Side-chain swaps in a minibinder for a Bacteroides DUF6984 protein

The target was a DUF6984 domain-containing protein from Bacteroides.

Target sequence: MRHPTALEIQLLEELICRSHNTFPLNWKSNLLVSDLSDGGMGSLALHPHGIDDYKEHHWGSQASDCLFDDIDGITVVASLYLDEKGELYELDIWKTNWNPLIDIPITYRDV

Starting binder sequence: LTELEKAILNLANEMKKILGSGFKTYKVGELFDEAGVAVNDLSHVKKVLERFLSAGYSPKDDREKIKKDFVEILKELQ

The predicted pose of the binder on its target:
């Protein structure tokens, strides 16, 4: 587990805003993340309580999604998932040419 | 997104509803590779999605069996 980067937090903040879900005001300070094995796409397991219990929870729902362009111009889909209790669970990143993600930008748009 | 990309995303999202934990969009590409089928044909992706939905899978079903079935669907419909 690690602290999310500033750009990961910014992307998650955007996805939370789009989701119309309410999360604790301090979600940023408690959040840890783990890289998922997905060919370098940048998908994350989310640990909203700072505890590595991702495998003890189940996918519940998709809260939101957005698009962004990687710095090579390739469109990327980012999706926020919640667990069975409605808590932050997973960030799924899909770069549409199946190559590794280079960087997360600060500008996002609707799917 | 191109129509192909939308279809891939739709397929991945429907598969995730069934396969759940640990099934990321990237995994769809891995299953196509396992089947030896390129993920480049809109009509094929749509047929595969239609077949997947018609199978009536449940989150309670064996996940590894579902993935094996999906690989066979990919080969069959190419």
């Amino acid at each position: 587990m690690r602290h999310p980067t500033a750009l990961e937090i910014q992307l998650l903040e955007e996805l939370i805003c789009r989701s119309h879900n309410t999360f604790p005001l301090n979600w940023k300070s408690n959040l840890l993340v783990s890289d998922l094995s997905d060919g370098g796409m940048g998908s994350l397991a989310l640990h909203p309580h700072g505890i590595d219990d991702y495998k003890e929870h189940h996918w519940g729902s998709q809260a939101s999604d957005c698009l962004f362009d990687d710095i090579d111009g390739i469109t990327v889909v980012a999706s926020l998932y919640l667990d069975e209790k409605g808590e932050l669970y997973e960030l799924d990143i899909w770069k549409t040419n199946w190559n590794p993600l280079i960087d997360i930008p600060i500008t996002y748009r609707d799917v | 997104l191109t129509e192909l990309e939308k279809a891939i995303l739709n397929l991945a999202n429907e598969m995730k509803k069934i396969l759940g934990s640990g099934f990321k969009t990237y995994k769809v590409g891995e299953l196509f590779d396992e089947a030896g089928v390129a993920v480049n044909d809109l009509s094929h992706v749509k047929k595969v999605l239609e077949r997947f939905l018609s199978a009536g899978y449940s989150p309670k079903d064996d996940r590894e069996k579902i993935k094996k079935d999906f690989v066979e669907i990919l080969k069959e419909l190419q």

All structures and binding outcomes described here were computed, and none was measured.

1. The first round made the swap p.Glu30Lys in the binder's second helix, and computed binding stayed about level. Neither side chain held a lasting contact with the target, which probably explained why reversing the charge mattered so little. The starting design remained the parent sequence.

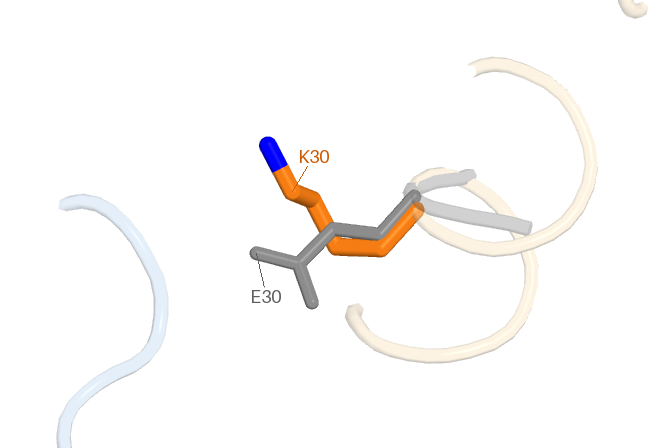
The p.Glu30Lys swap, with the old side chain in gray and the new in orange; target residues, blue in other close-ups, were too distant to be drawn. In every panel, a dashed line is a polar contact in that particular model; the text goes by what most predictions agree on, which may be fewer bonds.

2. With p.Ile8Leu, in the first helix, computed binding went down. Isoleucine had rested against the target's Trp94 and Trp98, whereas leucine reached only Trp94. The two side chains are equal in size but branch at different carbons, so the loss suggested a site sensitive to shape. Ile8 was retained.

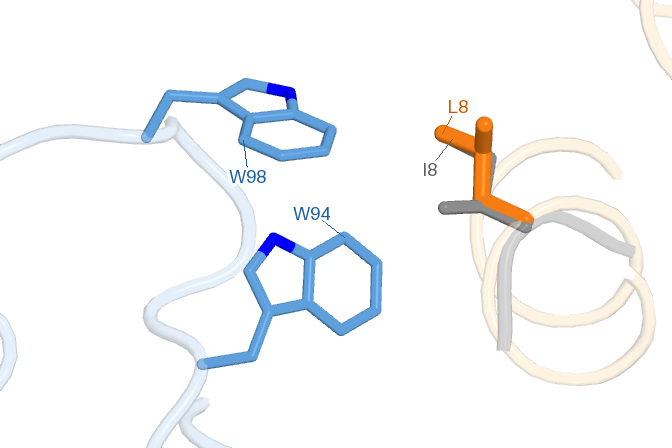
The p.Ile8Leu swap beside target Trp94 and Trp98.

3. The swap p.Gly29Asn, in the second helix, left computed binding essentially unchanged. Glycine had only grazed the target's Trp98, and asparagine supplied a side chain that lay against it. That added contact brought no evident benefit, and the swap was not kept.

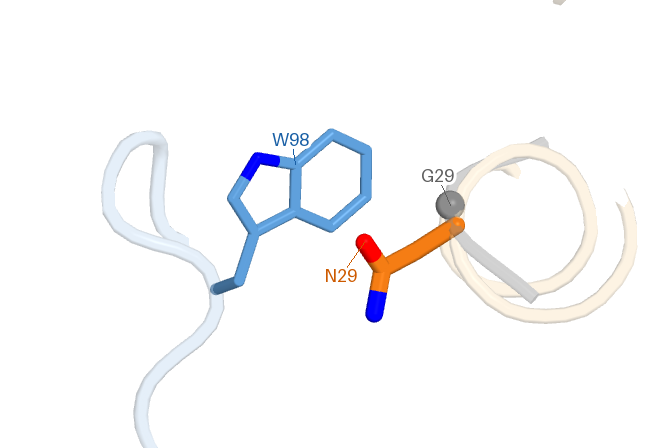
The p.Gly29Asn swap with target Trp98.

4. Computed binding went down when p.Ile8Trp was introduced into the first helix. Like isoleucine, the new tryptophan met both Trp94 and Trp98 of the target, so the contacts alone did not explain the drop. Its large, flat ring may have fitted the space less comfortably. The parent sequence stood.

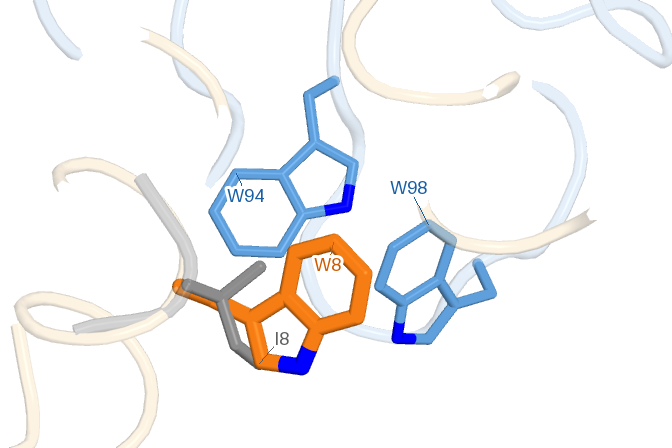
Target Trp94 and Trp98 around the p.Ile8Trp swap.

5. At the neighboring helix position, p.Leu9Val made little difference to computed binding. Leucine had spanned the target's Val77 and Trp94, while the shorter valine kept only Trp94. The reach to Val77 therefore seemed dispensable, although Leu9 stayed in the parent sequence.

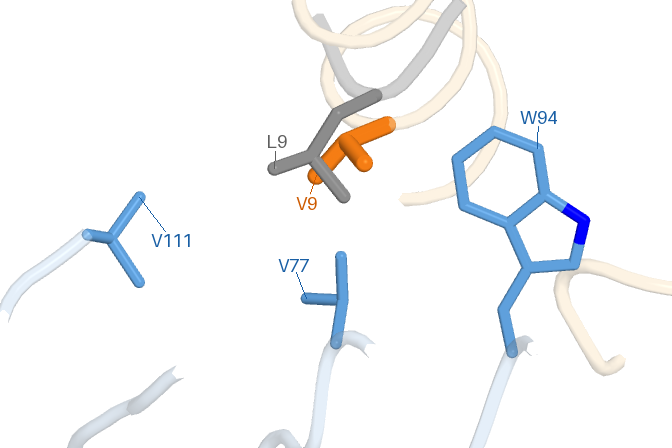
The p.Leu9Val swap with target Val77, Trp94 and Val111.

6. After p.Glu5Asp, also in the first helix, computed binding held roughly steady. Aspartate carried the same charge on a side chain one methylene shorter, and it still leaned on the target's Trp94 and Thr96. The site apparently accepted either length, and the swap was set aside.

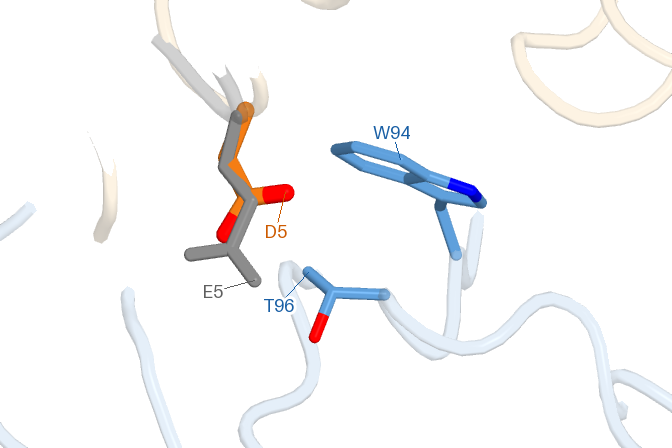
The p.Glu5Asp swap next to target Trp94 and Thr96.

7. This round placed p.Leu1Gln at the binder's amino terminus, with no clear movement in computed binding. Leucine had nestled against the target's nonpolar Leu67 and Val77; the polar glutamine merely brushed these and target Val111. Elsewhere, binder Lys24 gained a contact with target Asp92. The terminal packing was perhaps minor, or its loss was offset. Leu1 was retained.

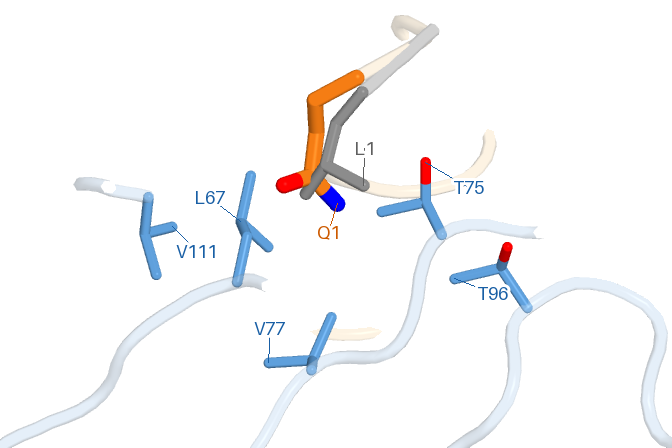
The p.Leu1Gln swap among target Leu67, Thr75, Val77, Thr96 and Val111.

8. Computed binding was much the same with p.Gly22Tyr, in the loop between the first two helices. Glycine had skimmed the target's Tyr54 and Glu90, and tyrosine found no stable partner. The added aromatic ring seemed to go unused, and the parent sequence was unaltered.

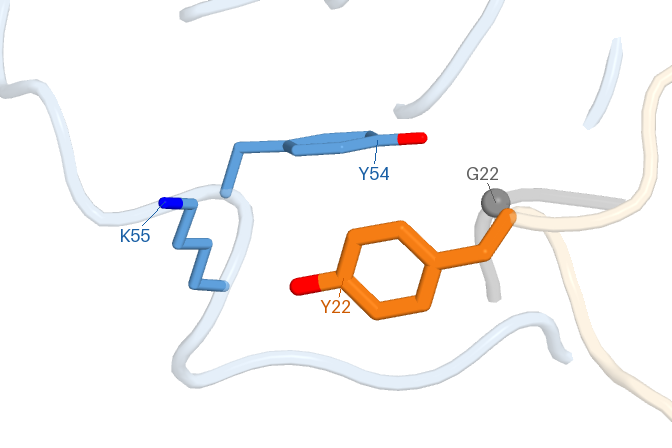
The p.Gly22Tyr swap with target Tyr54 and Lys55.

9. Back in the first helix, p.Ile8Lys sent computed binding down sharply. Isoleucine had sat against the target's Trp94 and Trp98, but the lysine variant could not be placed reliably on the target, leaving no new contacts to interpret. The cost of burying a charge was one plausible cause. The swap was discarded.

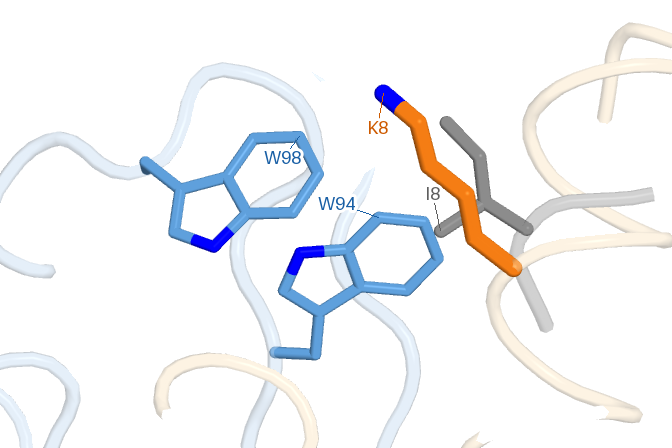
The p.Ile8Lys swap shown with target Trp94 and Trp98.

10. At the start of the second helix, p.Thr25Asn left computed binding about where it was. Threonine had hydrogen-bonded to the target's Asp92 through both backbone and side chain. Asparagine kept the backbone bond and the contact with target Trp94, but otherwise simply rested against Asp92. The hydroxyl's bond thus appeared replaceable. The swap was not adopted.

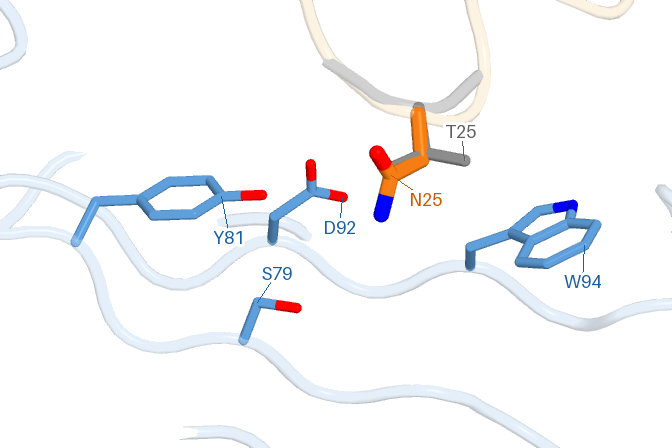
The p.Thr25Asn swap near target Ser79, Tyr81, Asp92 and Trp94.

11. Computed binding went down with p.Ile8Glu. From the first helix, glutamate still touched the target's Trp94 but lost Trp98, and a carboxylate was probably ill suited to these aromatic surfaces. Since leucine and tryptophan had also fared poorly, the site seemed to favor isoleucine's shape as well as its nonpolar character. Ile8 again stayed.

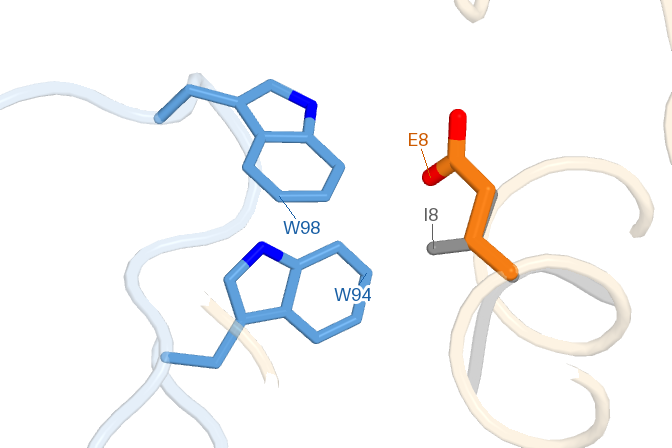
The p.Ile8Glu swap alongside target Trp94 and Trp98.

12. With p.Gly29Lys, in the second helix, computed binding went up. Lysine lay against the target's Trp98, which glycine had scarcely reached, and binder Tyr26 also came into contact with that residue. Asparagine had met Trp98 without benefit, so the gain may have reflected lysine's longer hydrocarbon stem, attraction between its charge and the ring, or the added Tyr26 contact. This variant became the parent sequence.

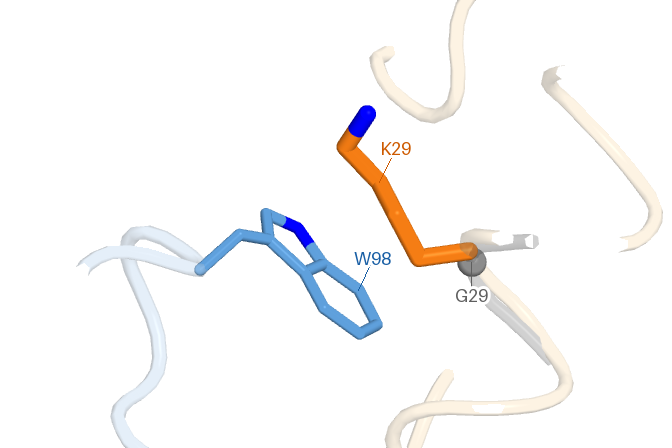
The p.Gly29Lys swap beside target Trp98.

13. The next round applied p.Thr25Lys at the head of the second helix, and computed binding went up. Lysine preserved the backbone hydrogen bond to target Asp92 and the contact with target Trp94. It also lay along Asp92, formed a salt bridge with it, and hydrogen-bonded to the target's Ser79 and Tyr81. An ammonium group probably suited this cluster of oxygen atoms better than the shorter, neutral threonine or asparagine. The gain came even though binder Glu5 left target Trp94, binder Leu9 left target Val77, and binder Lys16 lost its own salt bridge to Asp92. Lys25 joined Lys29 in the parent sequence.

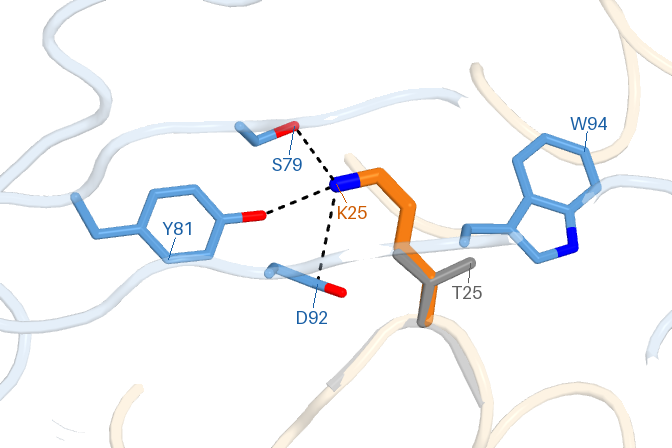
The p.Thr25Lys swap among target Ser79, Tyr81, Asp92 and Trp94.

14. In the connecting loop, p.Ser21Pro drove computed binding far down. Serine had hydrogen-bonded to the target's Tyr89 and to the backbone of target Trp59, whereas proline only pressed against Trp59. Loss of these bonds was a likely cause, though proline's constrained backbone may also have disturbed the loop. Ser21 was retained.

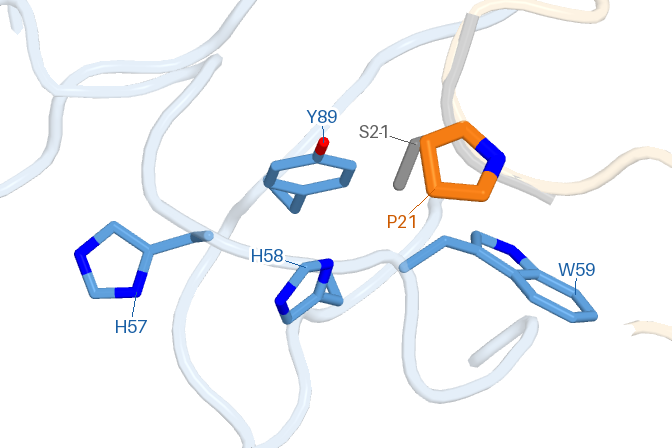
The p.Ser21Pro swap with target His57, His58, Trp59 and Tyr89.

15. Computed binding went down steeply after p.Lys16Phe in the first helix. Phenylalanine kept lysine's contacts with the target's Trp59 and Tyr81 but could not replace its salt bridge to target Glu90. Binder Lys25 also lost its packing against target Asp92, and binder Tyr26 and Val39 parted from target Trp98, although binder Leu1 gained target Val77. The missing charge probably mattered, and the bulky ring may have shifted the wider interface. The swap was dropped.

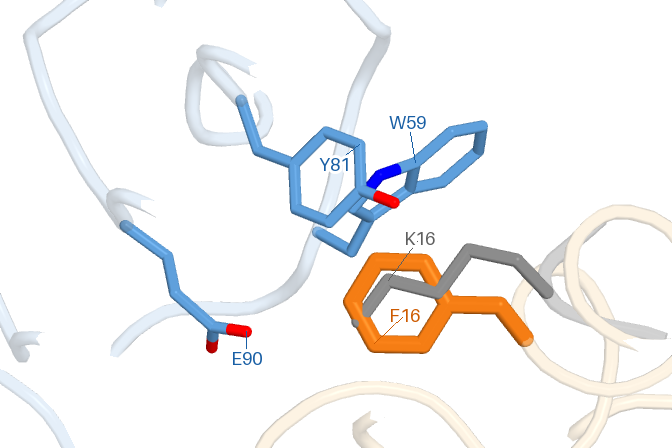
The p.Lys16Phe swap near target Trp59, Tyr81 and Glu90.

16. When p.Lys24Val was made at the end of the loop, computed binding went up. Lysine had lain against the target's Leu36 and Asp38 without a salt bridge; valine settled instead on target Ser43 and Asp92. Binder Gly22 gained a backbone hydrogen bond to target Tyr54, while binder Ser21 and Leu1 gained packing against target Tyr89 and Val77, respectively. The compact, branched side chain may have seated the loop more closely. Val24 entered the parent sequence.

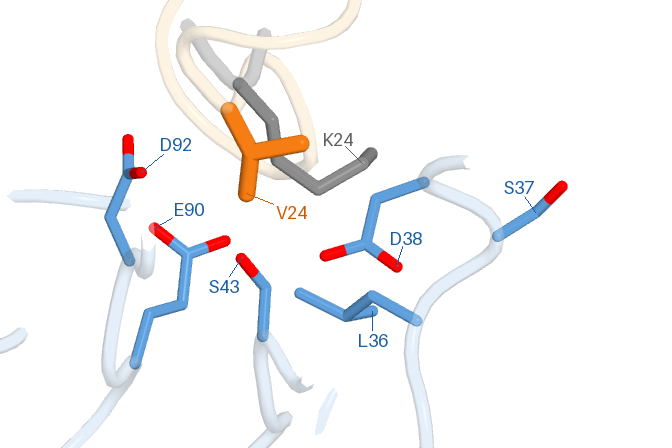
The p.Lys24Val swap with target Leu36, Ser37, Asp38, Ser43, Glu90 and Asp92.

17. The swap p.Lys25Thr restored the original residue at the start of the second helix, and computed binding went down. Threonine hydrogen-bonded to target Asp92 and touched target Trp94, but lacked the salt bridge and the bonds to target Ser79 and Tyr81. Hydrogen bonds also vanished between binder Glu5 and target Thr96, and between binder Ser21 and target Trp59 and Tyr89. New contacts from binder Glu5, Leu9 and Asn13 to target Trp94, Val77 and Tyr81, respectively, evidently did not compensate. Lys25 was kept, now supported by swaps in both directions.

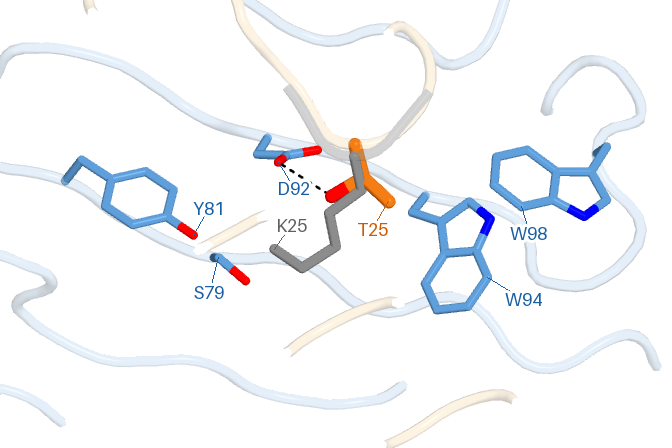
The p.Lys25Thr swap beside target Ser79, Tyr81, Asp92, Trp94 and Trp98.

The best design came from round 16 and combined p.Lys24Val, p.Thr25Lys and p.Gly29Lys. Its computed binding was far above that of the starting design, and its interface was predicted with confidence.

Final binder sequence: LTELEKAILNLANEMKKILGSGFVKYKVKELFDEAGVAVNDLSHVKKVLERFLSAGYSPKDDREKIKKDFVEILKELQ

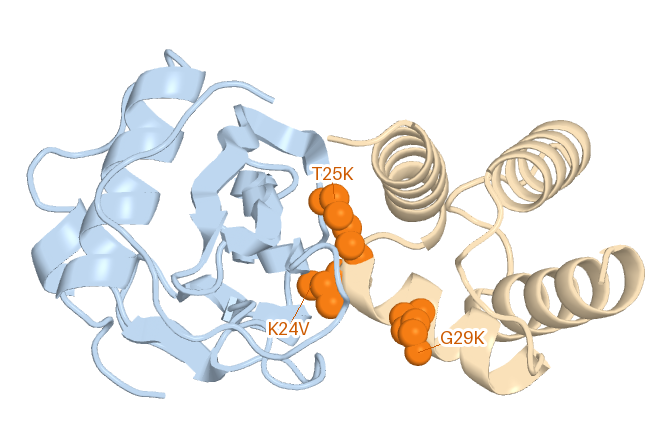
The whole final complex, with the target in pale blue, the binder in pale orange and the side chains that differed from the start as orange spheres.

The predictions favored a binder that covered the target's Trp94 and Trp98 and offered positive charges to its Glu90 and Asp92. At the tryptophans, binder position 8 called for isoleucine, preferred over leucine, tryptophan, glutamate and especially lysine, while position 29 did best with lysine. At the acidic residues, binder Lys16 paired with Glu90, and binder Lys25 linked Asp92 with the target's Ser79 and Tyr81. In the binder's loop, the favored residues were a hydrogen-bonding serine at 21 and a compact valine at 24. Binder positions 1, 5, 9, 22 and 30 each tolerated the one alternative tried. For predicted binding, the changes to avoid were a different shape or a charge at 8, phenylalanine at 16, proline at 21 and a return to threonine at 25.